Antibody variants against a Mutator family transposase

The target is a Mutator family transposase from Hyphomicrobiales, possibly just one domain of it. The site is a largely helical surface where acidic and basic side chains surround nonpolar patches, with a loop at one edge.

Target sequence: MDKDVAIAILSLAKSTDDIIGKLYTEIERIVDKNLKAQFDKAVGDLMGTIARDLIFPIEKFYPDLTIDDQPNQARP

Starting antibody Fv: VH: EVQLVESGGGLVQPGGSLRLSCAASGFTLDDYLMHWVRQAPGKGLEWVASIFLEYDLTYYADSVKGRFTISADTSKNTAYLQMNSLRAEDTAVYYCARSDFYKGLDYWGQGTLVTVSS VL: DIQMTQSPSSLSASVGDRVTITCRASQSIIYRLAWYQQKPGKAPKLLIYSARRLESGVPSRFSGSRSGTDFTLTISSLQPEDFATYYCQQFRSWPWTFGQGTKVEIK

Numbering is sequential along each chain. Antibody residues are always called heavy or light, and all others are the target's. Structures and binding effects alike are computed, not measured. Each variant adds one mutation to the reference, the best design so far.

We begin with heavy E54Q in CDR-H2, and predicted affinity is essentially unchanged. Heavy Glu54 forms a salt bridge with the target's Arg52, whereas neutral glutamine only grazes it. That charge pair seems dispensable here.

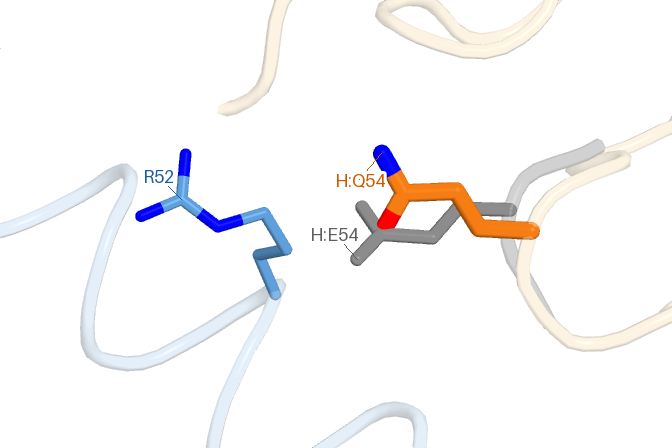
Heavy E54Q beside Arg52, with the old side chain gray, the new one orange and target residues blue. Only one of the repeated predictions is pictured each time, with dashes for its possible hydrogen bonds; the text goes by what most predictions agree on, which may be fewer bonds.

Light S93H, in CDR-L3, scores level with the reference. Serine has no lasting contact with the target, and histidine merely brushes Asp69, so the extra bulk finds little to do.

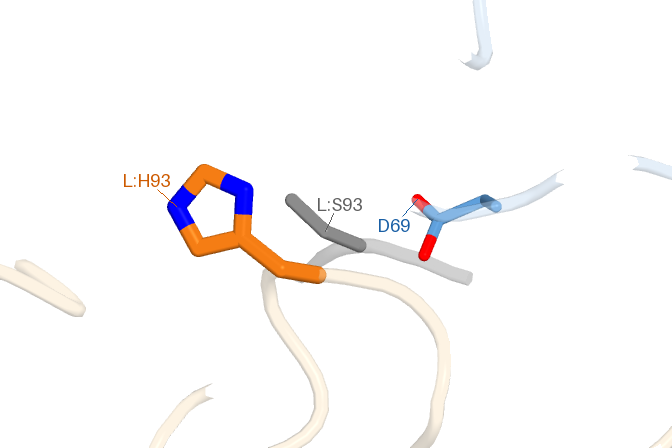
Light S93H with target Asp69.

With light Y31D in CDR-L1, computed binding holds steady. Tyrosine rests on the target's Gly21, which the shorter aspartate hardly reaches, while heavy Tyr55 picks up Lys60. The tyrosine is apparently contributing little.

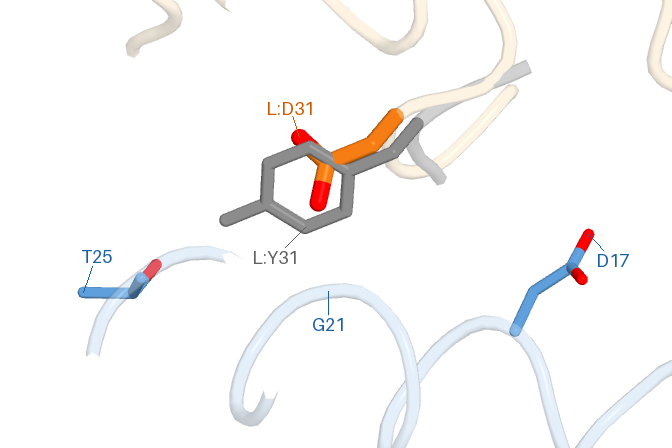
Light Y31D with target Asp17, Gly21 and Thr25.

Light Q27M, also in CDR-L1, leaves predicted affinity where it was. Glutamine hydrogen-bonds to Asp68 in the target's loop, and methionine gives that up for a glancing touch. An exposed bond like this may be worth little against water.

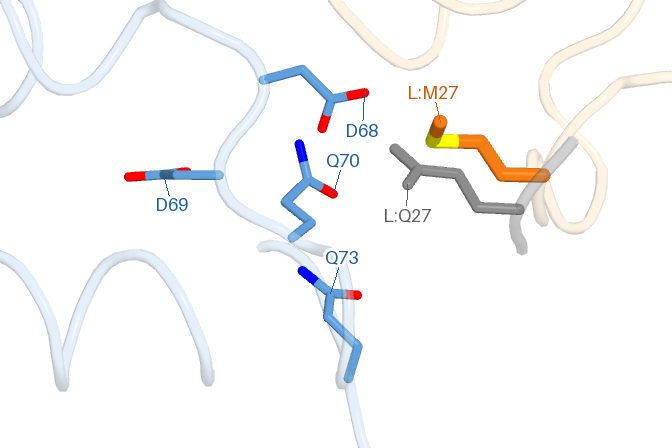
Light Q27M near target Asp68, Asp69, Gln70 and Gln73.

Light W94N, in CDR-L3, is expected to make no real difference. Tryptophan lies against the target's Thr66, while asparagine only skims Asp68. A few packing contacts elsewhere go and one appears, suggesting that the large ring is no anchor.

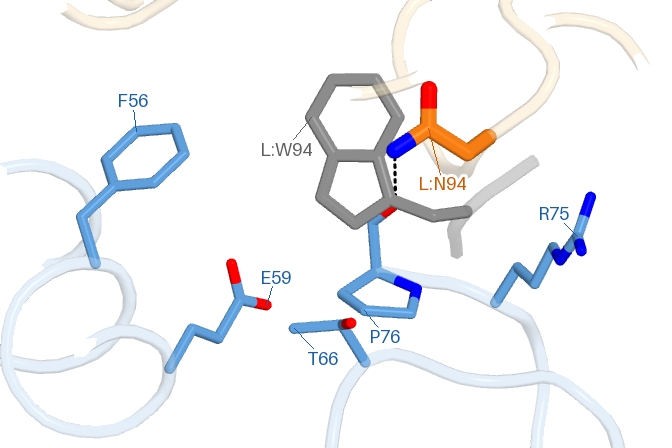
Light W94N with target Phe56, Glu59 and Thr66.

In CDR-H3, heavy Y102S scores about the same as the reference. Tyrosine covers the target's Gly44 and Met47, and serine keeps only Gly44. The pose shifts, weakening contact around Ala51 and Arg52 but adding light-chain contacts with Tyr24, Glu28 and Met47, which may compensate.

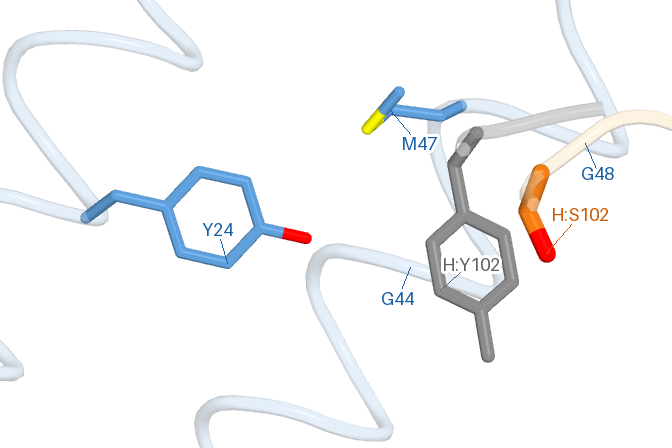
Light and heavy chains' target partners Tyr24, Gly44, Met47 and Gly48, drawn around heavy Y102S.

Next is light Y31F, and predicted affinity is higher. Where tyrosine packs only on Gly21, phenylalanine, in a shifted pose, meets the target's Asp17, Ile20, Gly21, Tyr24 and Met47. Glycine leaves room on the helix for a flat ring, which probably settles in better with no hydroxyl to bury. Neither tyrosine nor aspartate fills this mostly nonpolar patch. This variant becomes the reference.

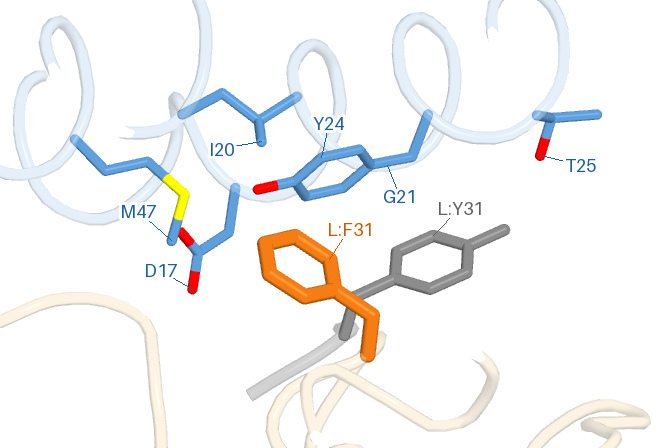
Light Y31F among target Asp17, Ile20, Gly21, Tyr24 and Met47.

With heavy F52V in CDR-H2, computed binding goes up. Both side chains pack on the target's Phe56, so the difference seems to lie with the neighbors. Heavy Tyr59 now reaches Phe56 too, heavy Asp31 pairs with Arg52, and heavy Asp56 makes a backbone hydrogen bond to Lys60. The smaller valine may let the loops sit closer, and we carry it forward.

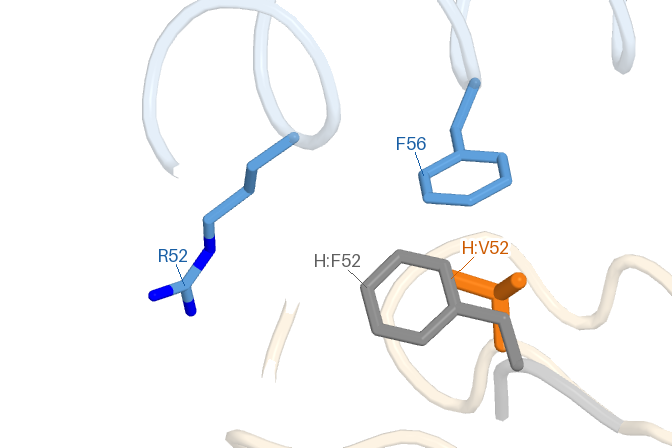
Heavy F52V with target Arg52 and Phe56.

Heavy Y55F, in the same loop, is expected to reduce affinity. Phenylalanine still packs on the target's Phe56 and Pro57 and leans on Arg52, but loses tyrosine's hydrogen bond to the Arg52 backbone. The three neighboring contacts just gained also disappear. The hydroxyl likely helps hold this loop in place.

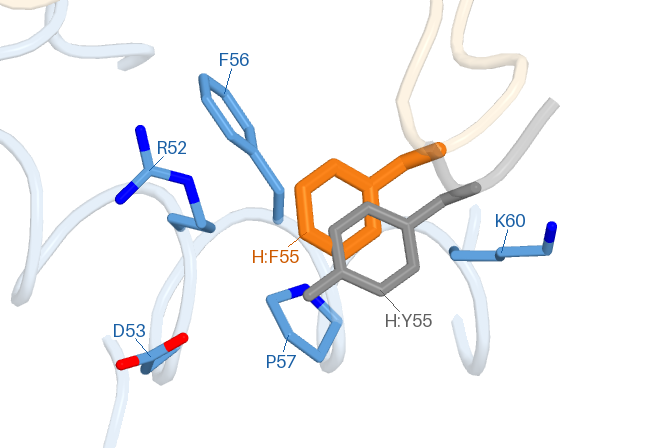
Heavy Y55F with target Arg52, Phe56, Pro57 and Lys60.

For heavy F101Y in CDR-H3, predicted affinity stays about level. Either ring covers the target's Gly48, Ala51, Arg52 and Phe56, and the hydroxyl adds no bond. The pose moves and both heavy-chain salt bridges to Arg52 go, again suggesting that they count for little.

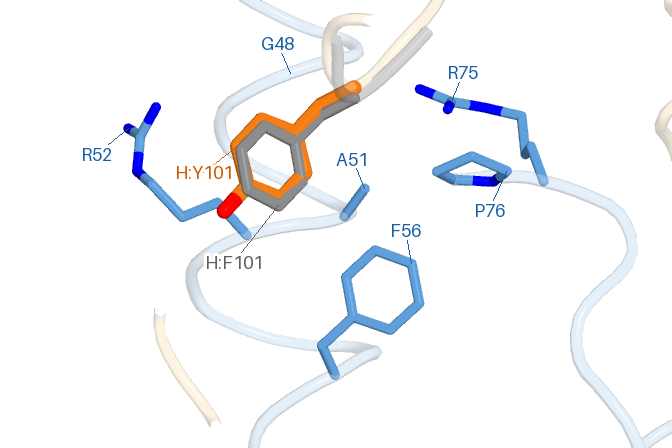
Heavy F101Y against target Gly48, Ala51, Arg52 and Phe56.

Light R53I, in CDR-L2, scores above the reference. Arginine packs on the target's Tyr24 and forms salt bridges with Glu28 and Asp40, whereas isoleucine simply packs on Tyr24 and Asp40. As the pose shifts, light Ser50 and light Arg52 also engage Tyr24, and the latter touches Glu28. A snugger fit around the aromatic ring appears to outweigh the lost charge pairs. We keep the isoleucine.

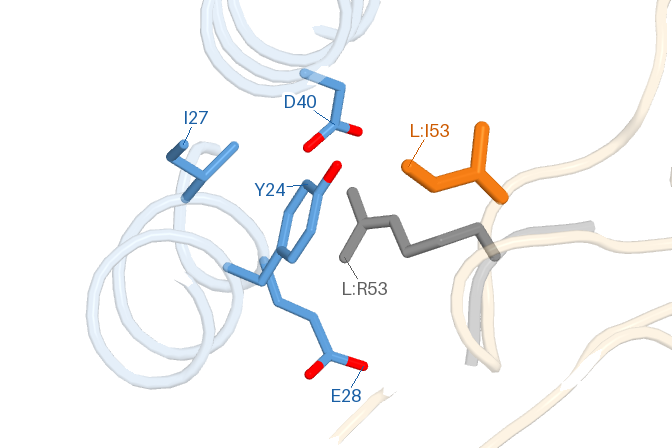
Light R53I with target Tyr24, Ile27, Glu28 and Asp40.

Heavy L33M, in CDR-H1, has no clear effect on computed binding. Leucine is now barely within reach of the target's Phe56, and methionine packs against it. That ring is already well covered, which may be why the contact adds nothing.

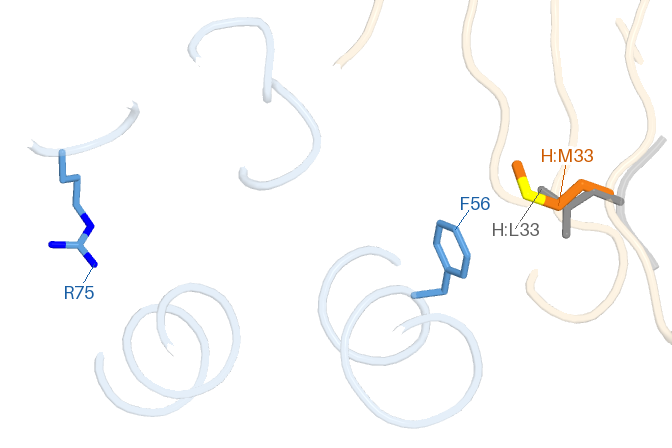
Heavy L33M with target Phe56 and Arg75.

With light S50F in CDR-L2, predicted affinity is lower. Serine sits against the target's Tyr24, while phenylalanine touches both Tyr24 and Met47 and moves the pose. The contacts alone do not explain the drop, though the ring may crowd a patch that light Phe31 already occupies. Serine stays.

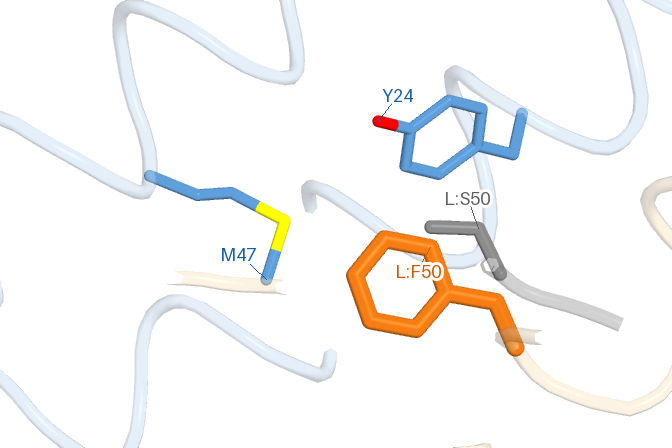
Light S50F with target Tyr24 and Met47.

Heavy Y55R, in CDR-H2, scores far below the reference. Like tyrosine, arginine hydrogen-bonds to the backbone of the target's Arg52 and touches Pro57, and it adds a salt bridge with Asp53. But it loses Phe56 and Lys60, the pose shifts, and heavy Asp31 lets go of Arg52. Taken with the phenylalanine variant, this suggests the position needs both a ring and a hydrogen-bond donor.

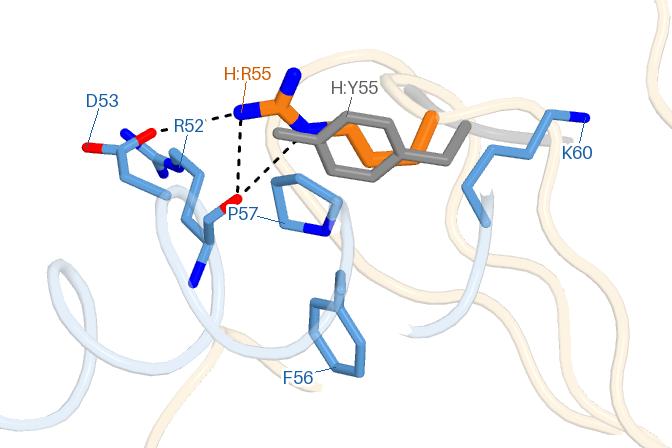
Heavy Y55R with target Arg52, Asp53, Phe56, Pro57 and Lys60.

Light S93N, in CDR-L3, makes no appreciable change to predicted affinity. Serine only brushes the target's Gln70, and asparagine, in a shifted pose, finds no steady partner.

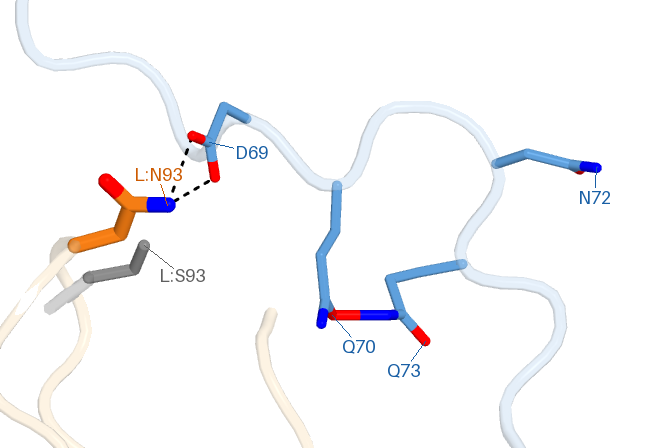
Light S93N near target Asp69, Gln70, Asn72 and Gln73.

Next door, light W94R is expected to enhance affinity. Tryptophan by now lies on Pro71 and Asn72 in the target's loop. Arginine instead forms a salt bridge with Glu59 and a hydrogen bond to the Thr66 backbone. Its length and charge probably reach partners that neither tryptophan nor asparagine engages this way. This is the new reference.

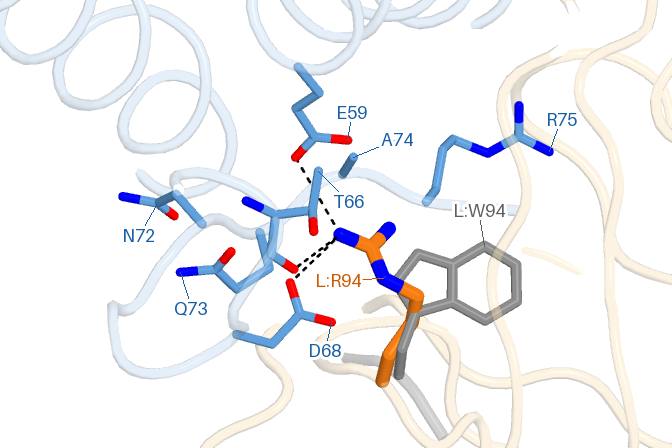
Light W94R with target Glu59, Thr66, Asp68 and Asn72.

On this background we see light S93N again, and computed binding hardly moves. Serine grazes the target's Asp68 and Gln70, while asparagine now hydrogen-bonds to Lys14, and light Arg52 pairs with Glu28. These polar contacts may be too exposed to matter.

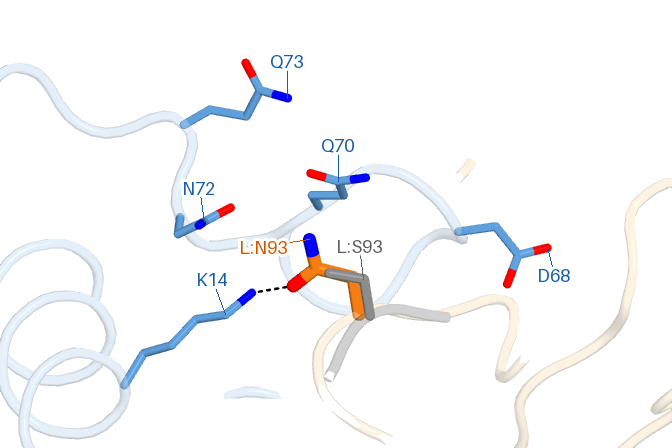
Light S93N with target Lys14, Asp68 and Gln70.

With light R32D in CDR-L1, computed binding goes down. Arginine forms a salt bridge with the target's Asp17, while aspartate loses it and scarcely touches Met47. Light Ile30 and light Phe31 also lose packing on Asp18 and Asp17, respectively. A negative charge is plausibly unwelcome beside this acidic pair, so arginine stays.

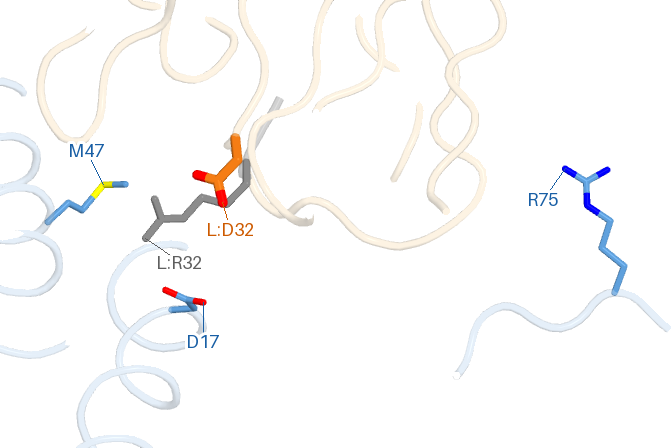
Light R32D with target Asp17, Met47 and Arg75.

The best design overall combines heavy F52V with light Y31F, R53I and W94R. Its predicted affinity is far higher than the starting design's, and its interface is modelled with confidence.

Final design: VH: EVQLVESGGGLVQPGGSLRLSCAASGFTLDDYLMHWVRQAPGKGLEWVASIVLEYDLTYYADSVKGRFTISADTSKNTAYLQMNSLRAEDTAVYYCARSDFYKGLDYWGQGTLVTVSS VL: DIQMTQSPSSLSASVGDRVTITCRASQSIIFRLAWYQQKPGKAPKLLIYSARILESGVPSRFSGSRSGTDFTLTISSLQPEDFATYYCQQFRSRPWTFGQGTKVEIK

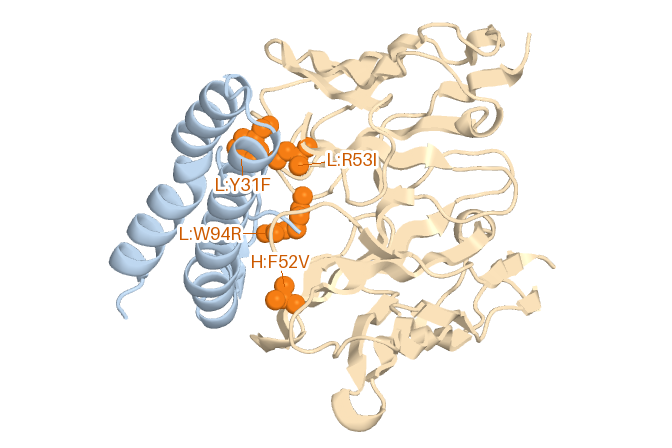
The whole final complex, with the target pale blue, the antibody pale orange and side chains that differ from the start as orange spheres.

So what does this target want? The predictions favor close packing on two patches. Around the target's Gly21, Tyr24 and Met47, that means a hydroxyl-free ring at light 31, a compact hydrophobic side chain at light 53 and a small one at light 50. Around Phe56, it means valine at heavy 52 and tyrosine at heavy 55, offering both its ring and its hydroxyl, with either phenylalanine or tyrosine at heavy 101.

They also favor well-placed positive charge, with arginine at light 32 for the target's Asp17 and at light 94 for Glu59 and the Thr66 backbone. Heavy 33, 54 and 102 and light 27 and 93 tolerate the mutations tried. What the predictions discourage is bulk at light 50, an acid at light 32, and trading the ring at heavy 55 for a salt bridge.